Interviewer: The starting design is an antibody Fv against a DUF1844 domain-containing protein from unclassified Candidatus Omnitrophota.

The target is: MEEEKKDFVPPKPDFSFFVTTLSLQASIALGQIANPATNKTEEDIVQAKFLIDTLGMLAEKTKGNLNIDESKLLENLLFDLRSVYLSKSKLPLDKKEKND

The antibody is: VH: DVKLVESGGGLVKPGGSLKLSCAASGFTFSSYNMSWVRQTPEKRLEWVAIIYKNGNGSYYSDSVKGRFTISRDNAKNTLYLQMSSLKSEDTAMYYCTRGPKIVIPIGYFDYWGQGTSVTVSS VL: DIQMTQSPASLSASVGETVTITCRASGNVFNLLAWYQQKQGKSPQLLVYNARNLADGVPSRFSGSGSGTQYSLKINSLQPEDFGSYYCQHGFGTTATFGGGTKLEIK

Predicted complex (target, then binder):
Amino acid sequence: MEEEKKDFVPPKPDFSFFVTTLSLQASIALGQIANPATNKTEEDIVQAKFLIDTLGMLAEKTKGNLNIDESKLLENLLFDLRSVYLSKSKLPLDKKEKND
Amino acid sequence: DVKLVESGGGLVKPGGSLKLSCAASGFTFSSYNMSWVRQTPEKRLEWVAIIYKNGNGSYYSDSVKGRFTISRDNAKNTLYLQMSSLKSEDTAMYYCTRGPKIVIPIGYFDYWGQGTSVTVSS
Amino acid sequence: DIQMTQSPASLSASVGETVTITCRASGNVFNLLAWYQQKQGKSPQLLVYNARNLADGVPSRFSGSGSGTQYSLKINSLQPEDFGSYYCQHGFGTTATFGGGTKLEIK
Repeated sequence: MEEEKKDFVPPKPDFSFFVTTLSLQASIALGQIANPATNKTEEDIVQAKFLIDTLGMLAEKTKGNLNIDESKLLENLLFDLRSVYLSKSKLPLDKKEKND
Repeated sequence: DVKLVESGGGLVKPGGSLKLSCAASGFTFSSYNMSWVRQTPEKRLEWVAIIYKNGNGSYYSDSVKGRFTISRDNAKNTLYLQMSSLKSEDTAMYYCTRGPKIVIPIGYFDYWGQGTSVTVSS
Repeated sequence: DIQMTQSPASLSASVGETVTITCRASGNVFNLLAWYQQKQGKSPQLLVYNARNLADGVPSRFSGSGSGTQYSLKINSLQPEDFGSYYCQHGFGTTATFGGGTKLEIK
């Protein structure tokens, strides 16, 4: 697509673009970035887990088939997202107090 | 206070090499992705490279890929840029910048150093 | 790579006026859009991150807006200290690109 049409040129599909899109959605669901539709920082921990688990599934399905940059990107994103998820999922006092 | 201090700039001939350093203080350096951004004599800003907070993962602009290497030493709170095969187009003020703490590869640059000047000329 | 087209390249305005600077991205940047101010002889400073959030210490007369591929920085009631250069920047994915800059001069 030439630049002279509608000024919008979609990015070429690639693995790094795809996983950063999913990571962005996970970061929004974890409350790290404001939801662009509402302009509010909100948490949806259930959706965050689904998105993180989806990235984990992609890591398994792609094992041995990623270049070095793609592999490091996915590894780093998953580590950070899981760390944030764990900290938020272990903080609910309801869960702690209910079981104790 | 967050402080980023670049050094190592200078005059170098085309094809030469130069290593820039950035001393960081006032924050937990190992918790942040770090970048180099340069400003050309025409005042254009160009992102150069980013390195992940643990030092394992880096991305480069197409204009420097294969010629520049970003690295960090978290024990010394120092960011580096090894520049090789320098071209006149690499002439710029080089800034050390800090990325956001949130989980995104690039994002924005919330703190900038004063810059170190690199001139590539015959 | 997503390109940023910033306009206008230069702008003259009087103290007290309201000015708007625009950036257009060649693809969706998902509100991962920042604005920077650079005063002569100084390093750039972050003004707005994630399209709409003011950085710490930035006066409320600055505001960012937009979504998708179209973004704006608005400066209400321009003050003498607001003159300088302004840059937008996207940070989506594994690359970042700056707009060409806008030099804001006093009239």

How does it sit?

Designer: Every structure and binding change here is a computed prediction, not a measurement. Antibody residues carry HC or LC, for heavy or light chain, and unlabelled residues are the target's. Numbering is sequential along each chain.

The site is mostly helical. In CDR-H3, HC Val103 rests against Asp80 and Leu81, and HC Ile102 against loop residues Gln32 and Ile33. CDR-H2 is more polar, with HC Tyr52 and HC Asn56 hydrogen-bonding to Asn76 and HC Lys53 forming a salt bridge with Asp80. LC Phe30 and LC Phe92 share a patch made of Phe17, Thr21 and Leu24.

Interviewer: How do HC Y59K/I102V and LC N28E affect the favourability of binding?

Designer: It is predicted to go down, so the start remains the working design. HC Tyr59 lies against Leu73, whereas lysine finds no lasting partner. HC Val102 keeps the contacts with Gln32 and Ile33, and LC position 28 stays off the target. The lost aromatic packing is a plausible cause, though the mutations aren't separated.

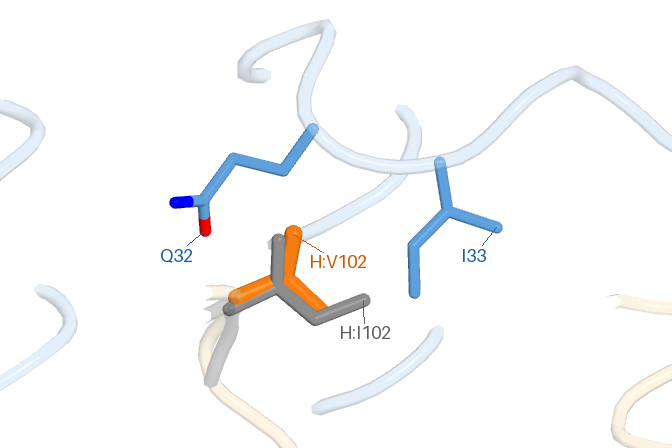
HC I102V beside Gln32 and Ile33, with the old side chain gray, the new one orange and target residues blue. Here and below, any dashes link polar atoms that lie close in one sampled model; the discussion ignores those that don't recur across predictions.

Interviewer: Would you expect LC F30Y/F92V to help the antibody engage the target?

Designer: Yes, it should help, and this becomes the working design. LC Tyr30 covers Phe17, Thr21 and Leu24, where phenylalanine reached only Leu24, while the smaller LC Val92 keeps just Phe17. Elsewhere, HC Tyr59 gains a hydrogen bond to the Leu73 backbone and the HC Val103 backbone gains one to Ser23, although HC Pro105 leaves Leu73 and Leu77. One ring on this patch may let the antibody settle better than two.

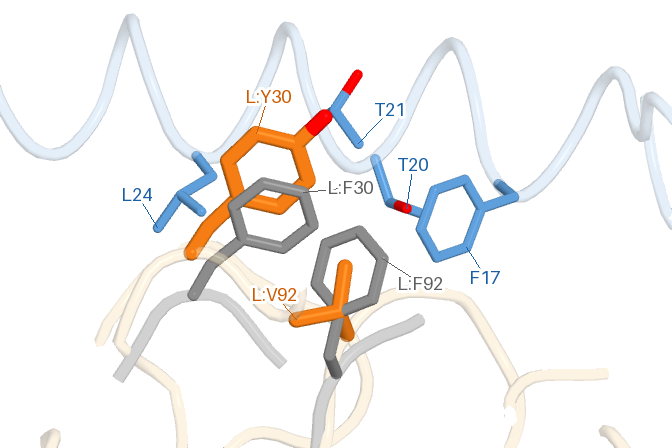
LC F30Y/F92V with target Phe17, Thr20, Thr21 and Leu24.

Interviewer: Is HC Y52W with LC N31R/T94F a favourable change?

Designer: No, it is predicted to be strongly unfavourable. In the working design, HC Tyr52 leans on Asn76, LC Asn31 grazes Pro36 and LC Thr94 meets Leu73. All the replacements are larger, so crowding is possible, but the variant has no reliable bound structure to check.

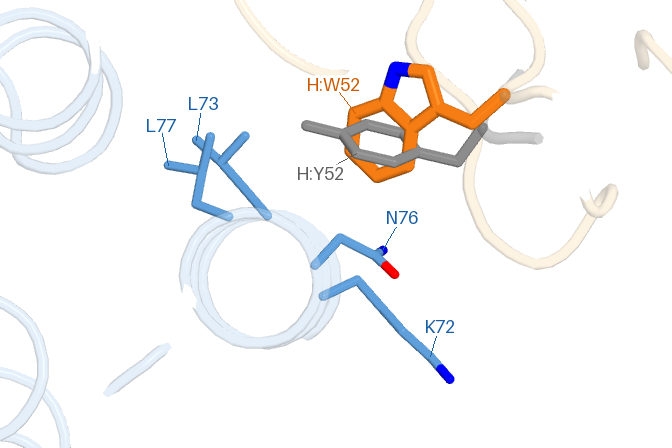
HC Y52W with target Lys72, Leu73, Asn76 and Leu77.

Interviewer: What happens to binding if we go with HC I104L?

Designer: It is roughly unchanged in the prediction, so the working design stays. Leucine keeps Leu24 and adds Ser23, but HC Ile102 loses Gln32 and Ile33, and HC Val103 loses its backbone bond to Ser23. Gains and losses may cancel.

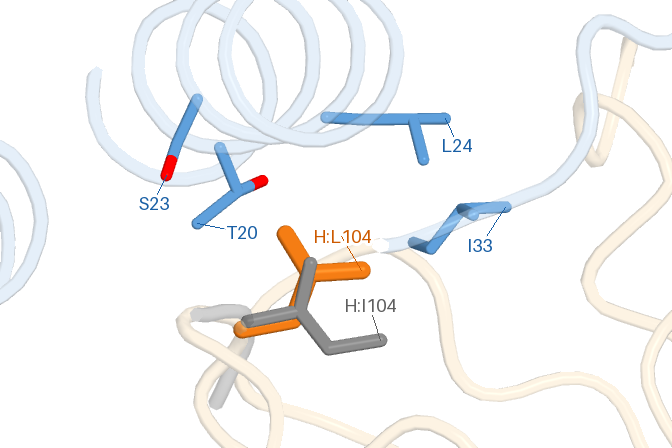
HC I104L with target Thr20, Ser23, Leu24 and Ile33.

Interviewer: Can HC N56Y with LC R52S be regarded as beneficial?

Designer: No, it is modelled as highly detrimental. HC Asn56 hydrogen-bonds to Lys72 and, through its backbone, to Asn76, while LC Arg52 lies against Asn39. A bulky ring may not fit where the small amide does, but the variant's placement is too uncertain to say.

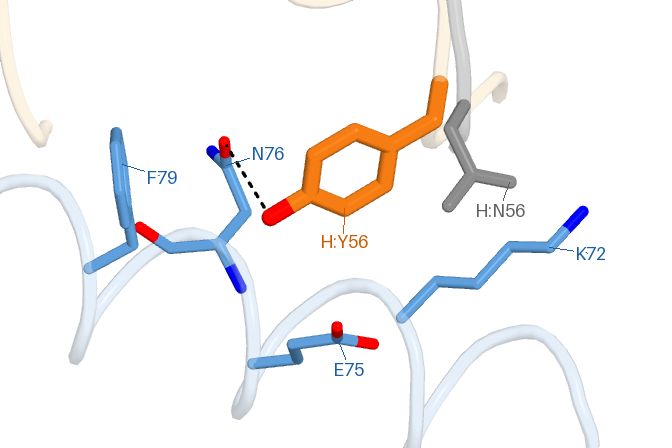
HC N56Y with target Lys72, Glu75, Asn76 and Phe79.

Interviewer: How does the favourability of binding respond to HC V103E with LC G93S?

Designer: The predicted favourability drops sharply, and no dependable pose emerges. HC Val103 sits against Leu77, Asp80 and Leu81, so glutamate would put a negative charge among leucines and beside another acid. LC Gly93 makes a backbone hydrogen bond to Thr20 that an added side chain might disturb. Either could be responsible.

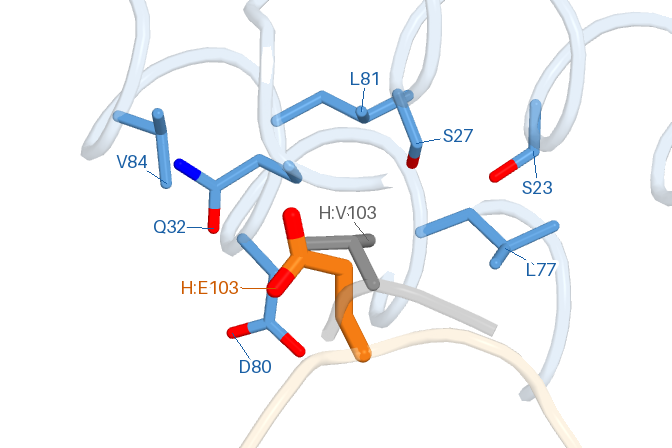
HC V103E with target Ser23, Ser27, Leu77, Asp80 and Leu81.

Interviewer: Would you expect HC I102L/V103W with LC N50L to help?

Designer: No, it should hinder engagement. HC Trp103 contacts Ser27, Asp80 and Leu81 but lacks valine's backbone hydrogen bonds to Ser23, Ser27 and Gln32. HC Leu102 loses Gln32, while LC Leu50 firms up a faint contact with Ile33. The large indole may push the loop's backbone away from its partners.

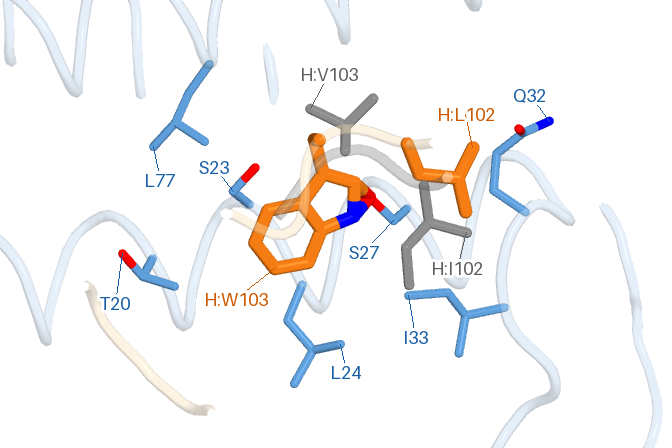
HC I102L/V103W with target Ser23, Ser27, Gln32, Ile33 and Leu77.

Interviewer: Could you say whether HC K53R with LC L32F is favourable?

Designer: It is computed to be unfavourable. Arginine preserves the salt bridge with Asp80, and LC Phe32 presses on Leu24 and Ile33 where leucine only brushed Leu24. However, HC Val103 loses its backbone bonds to Ser27 and Gln32. Extra packing may not repay that disturbance of CDR-H3.

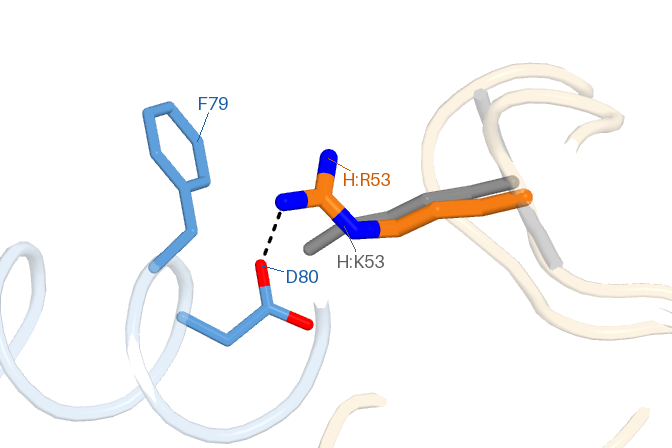
HC K53R with target Phe79 and Asp80.

Interviewer: What happens with HC K101S/I102F and LC T94S?

Designer: Predicted binding gets much weaker. HC Ser101 gives up a marginal contact with Gln32, HC Phe102 keeps Ile33 but not Gln32, and LC Ser94 only skims Thr20 and Leu73, where threonine sat against Leu73. HC Val103 also loses Leu77 and its backbone bonds to Ser23 and Gln32. The interface seems to loosen in several places at once.

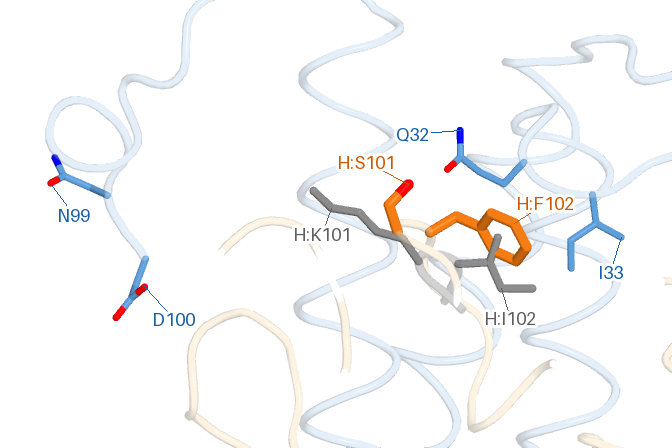
HC K101S/I102F with target Gln32, Ile33, Asn99 and Asp100.

Interviewer: Can HC S58D be regarded as beneficial for engagement?

Designer: No, it is predicted to be very detrimental. Serine only grazes Asp69. Aspartate forms a salt bridge with Lys72, and HC Lys65 gains another with Asp69. But HC Asn54 loses its hydrogen bond to Asn76, and HC Tyr59 loses both its packing and its hydrogen bond with Asp69. Charges must shed water to pair, so the new bridges may be worth less than what they displace.

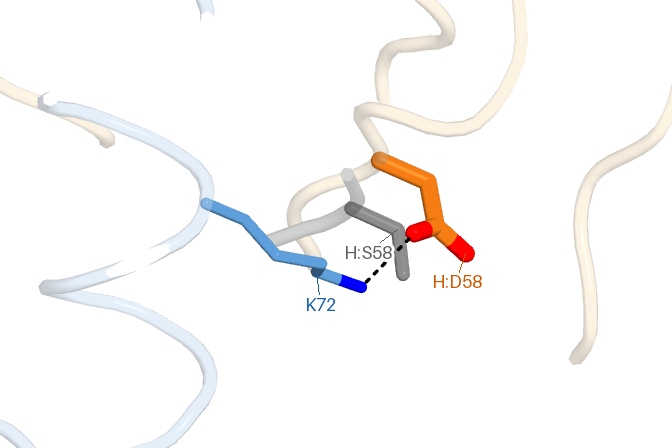
HC S58D with target Lys72.

Interviewer: How does LC V92F affect the favourability of binding?

Designer: It goes down in the prediction. The restored phenylalanine touches more, adding Thr20, Thr21 and Leu24 to Phe17. Yet HC Tyr59 loses its packing against Asp69 and its bond to the Leu73 backbone, and HC Val103 loses its bond to Ser23. This isolates valine as the better choice alongside LC Tyr30, perhaps because it lets the heavy chain seat properly.

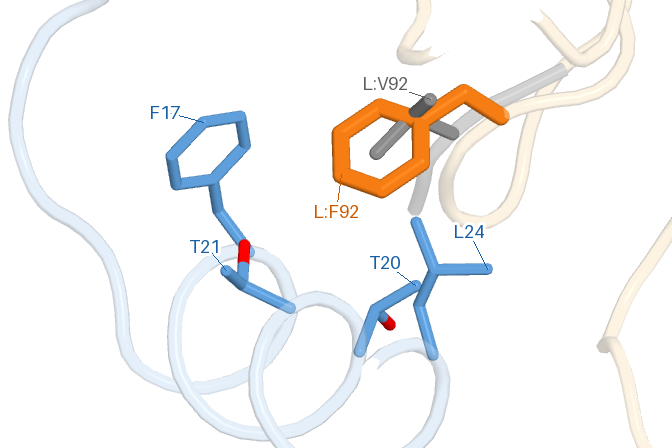
LC V92F with target Phe17, Thr20, Thr21 and Leu24.

Interviewer: Would you expect HC P105T with LC N31I to help?

Designer: No, it should weaken engagement. HC Thr105 meets Thr20 as proline does, and LC Ile31 makes fuller contact with Pro36, but HC Val103 slips off Leu77. Proline's rigidity may help shape the loop, although the contacts don't settle that.

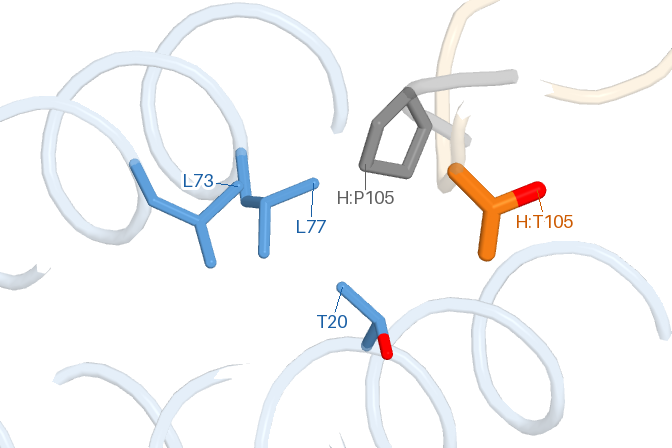
HC P105T with target Thr20, Leu73 and Leu77.

Interviewer: Is HC N56A/Y59N with LC Y30I favourable for binding?

Designer: No, it is modelled as markedly unfavourable, with no trustworthy pose. It removes the HC Asn56 amide beside Lys72, the HC Tyr59 ring against Asp69 and Leu73, and the LC Tyr30 ring over Phe17, Thr21 and Leu24. Both chains probably lose support, but the cost can't be apportioned.

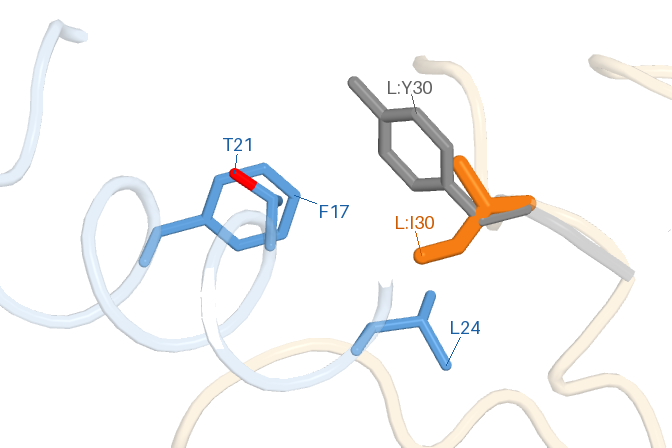
LC Y30I, laid onto the working design's pose, with target Phe17, Thr21 and Leu24.

Interviewer: What happens if we go with HC Y32L and LC T94Y?

Designer: Very little; predicted binding is about the same, and neither is kept. HC position 32 has no stable contact either way. LC Tyr94 retains Leu73, reaches Ser16 and Phe17, and hydrogen-bonds to Asp14. Meanwhile HC Val103 loses Ser23 and Leu77, and HC Ile104 loses Leu24, which may offset those gains.

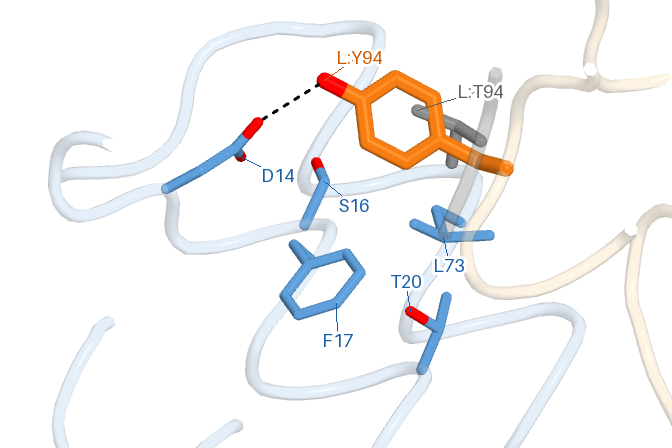
LC T94Y with target Asp14, Ser16, Phe17, Thr20 and Leu73.

Interviewer: Can HC I106V be considered beneficial?

Designer: No, it is predicted to be inconsequential, so isoleucine stays. Neither side chain holds a contact with the target, which probably explains why trimming a methyl group matters so little, even though HC Pro105 picks up Leu73.

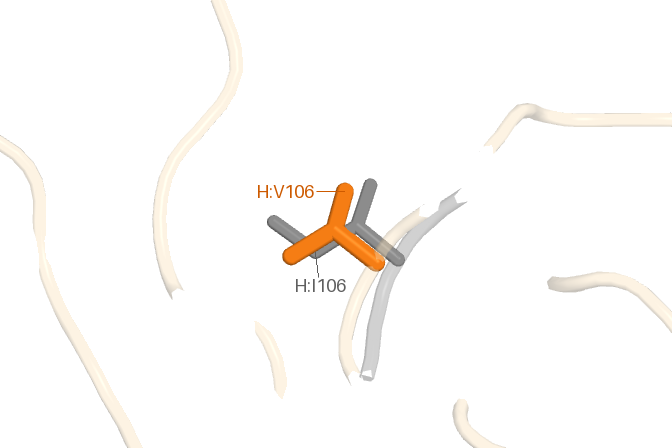
HC I106V, with no target residue close enough to draw.

Interviewer: How is the favourability of binding affected by HC Y52S with LC Y30F?

Designer: It is expected to fall steeply. HC Ser52 no longer reaches Asn76, and LC Phe30 keeps Phe17 and Thr21 but drops Leu24. The salt bridge from HC Lys53 to Asp80 also disappears, as do the hydrogen bonds from HC Asn54 to Asn76 and HC Tyr59 to the Asp69 backbone. HC Tyr52 may brace CDR-H2, though the light-chain mutation could contribute too.

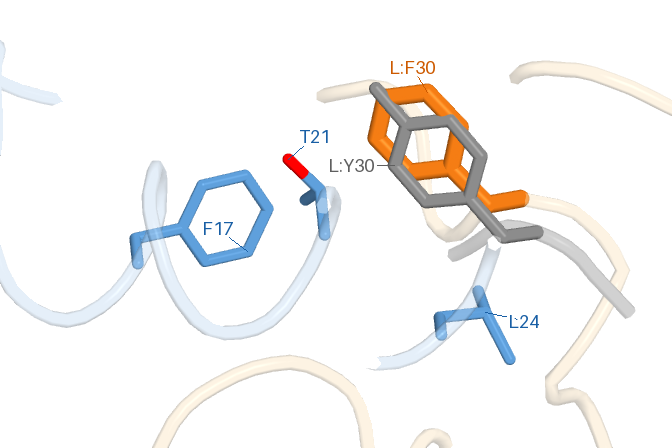
LC Y30F with target Phe17, Thr21 and Leu24.

Interviewer: Would you expect HC V103L to help engagement?

Designer: Yes, it should, and it enters the working design. Leucine keeps Asp80 and Leu81, leaves Leu77, and packs against Ser27, Gln32 and Val84. Only its backbone bond to Ser23 survives, but the HC Ile102 backbone now bonds to Ser27, while that residue lets go of Gln32. A slightly longer aliphatic side chain seems to fill this space without glutamate's charge or tryptophan's bulk.

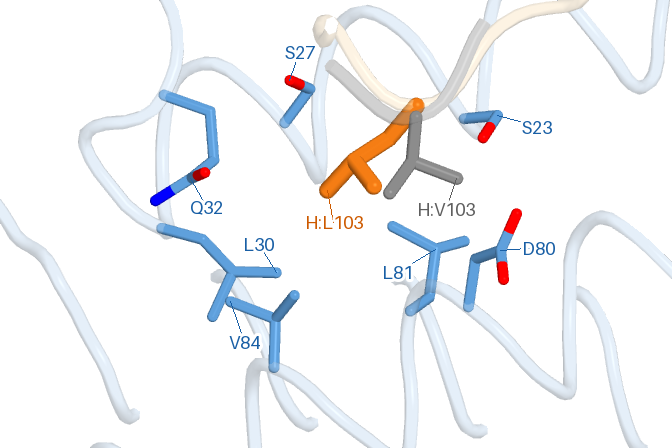
HC V103L with target Ser23, Ser27, Gln32, Asp80, Leu81 and Val84.

Interviewer: Could you say whether HC G99S/I104L with LC N53G is favourable?

Designer: It is predicted to be favourable, and all three are carried forward. HC Leu104 adds Thr20 to Ser23 and Leu24. HC position 99 has no lasting target contact before or after, LC Gly53 gives up a hydrogen bond to Asn39, and HC Pro105 leaves Leu73. These contacts don't clearly explain the gain. HC I104L alone is neutral in the earlier working design, so it may depend on HC Leu103, or the other mutations may act through loop shape.

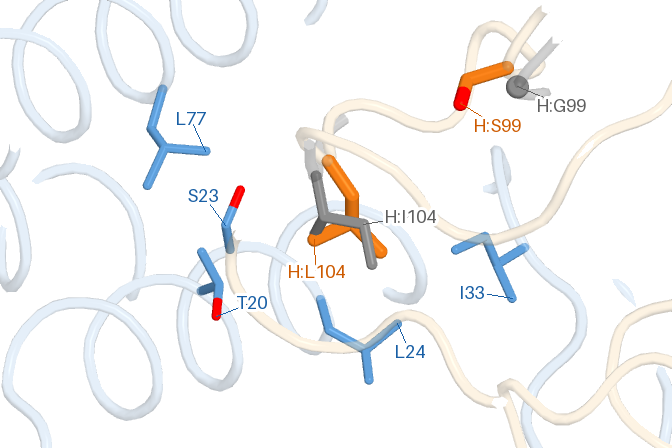
HC G99S/I104L with target Thr20, Ser23, Leu24, Ile33 and Leu77.

Interviewer: Which design comes out best overall?

Designer: That one, carrying HC G99S/V103L/I104L and LC F30Y/N53G/F92V. It is predicted to bind far better than the start, with a confidently modelled interface.

Its sequence is: VH: DVKLVESGGGLVKPGGSLKLSCAASGFTFSSYNMSWVRQTPEKRLEWVAIIYKNGNGSYYSDSVKGRFTISRDNAKNTLYLQMSSLKSEDTAMYYCTRSPKILLPIGYFDYWGQGTSVTVSS VL: DIQMTQSPASLSASVGETVTITCRASGNVYNLLAWYQQKQGKSPQLLVYNARGLADGVPSRFSGSGSGTQYSLKINSLQPEDFGSYYCQHGVGTTATFGGGTKLEIK

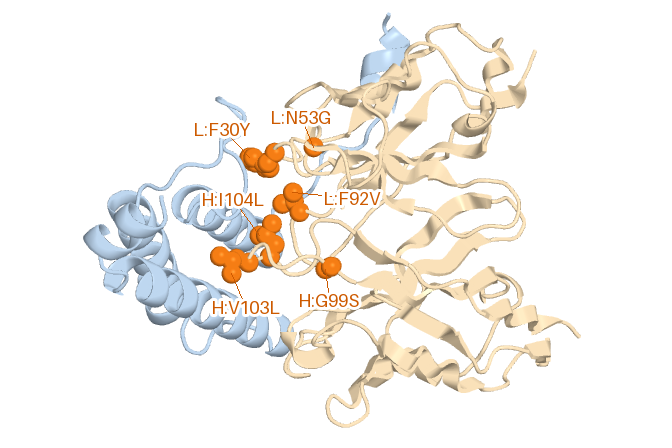
The whole final complex, with the target pale blue, the antibody pale orange and side chains that differ from the start as orange spheres.

Interviewer: What does this target want from a binder?

Designer: The predictions favour medium-sized aliphatic side chains on CDR-H3, with the backbone able to bond to Ser23 and Ser27. HC Leu103, reaching Leu81 and Val84, has the clearest support. Around it, HC Ile102 covers Ile33, HC Leu104 spans Thr20, Ser23 and Leu24, and HC Pro105 rests on Thr20.

Along the helix from Asp69 to Asp80, they favour an intact CDR-H2 network: tyrosines at HC 52 and 59, small amides at HC 54 and 56 near Asn76, and a positive charge at HC 53 facing Asp80. Around Phe17, they favour a small LC Val92 paired with LC Tyr30, though that tyrosine is never tested alone. In the final complex, LC Gln3, LC Thr5, LC Arg24 and LC Ser26 also gather around Phe8, but no variant probes their value.

The predictions argue against an acid at HC 58 and a second ring at LC 92. Less certainly, since those variants combine mutations, they discourage a negative charge or great bulk at HC 103 and replacing the CDR-H2 tyrosines. Added packing or a new salt bridge tends not to improve predicted binding when it costs the heavy-chain loops hydrogen bonds without compensation.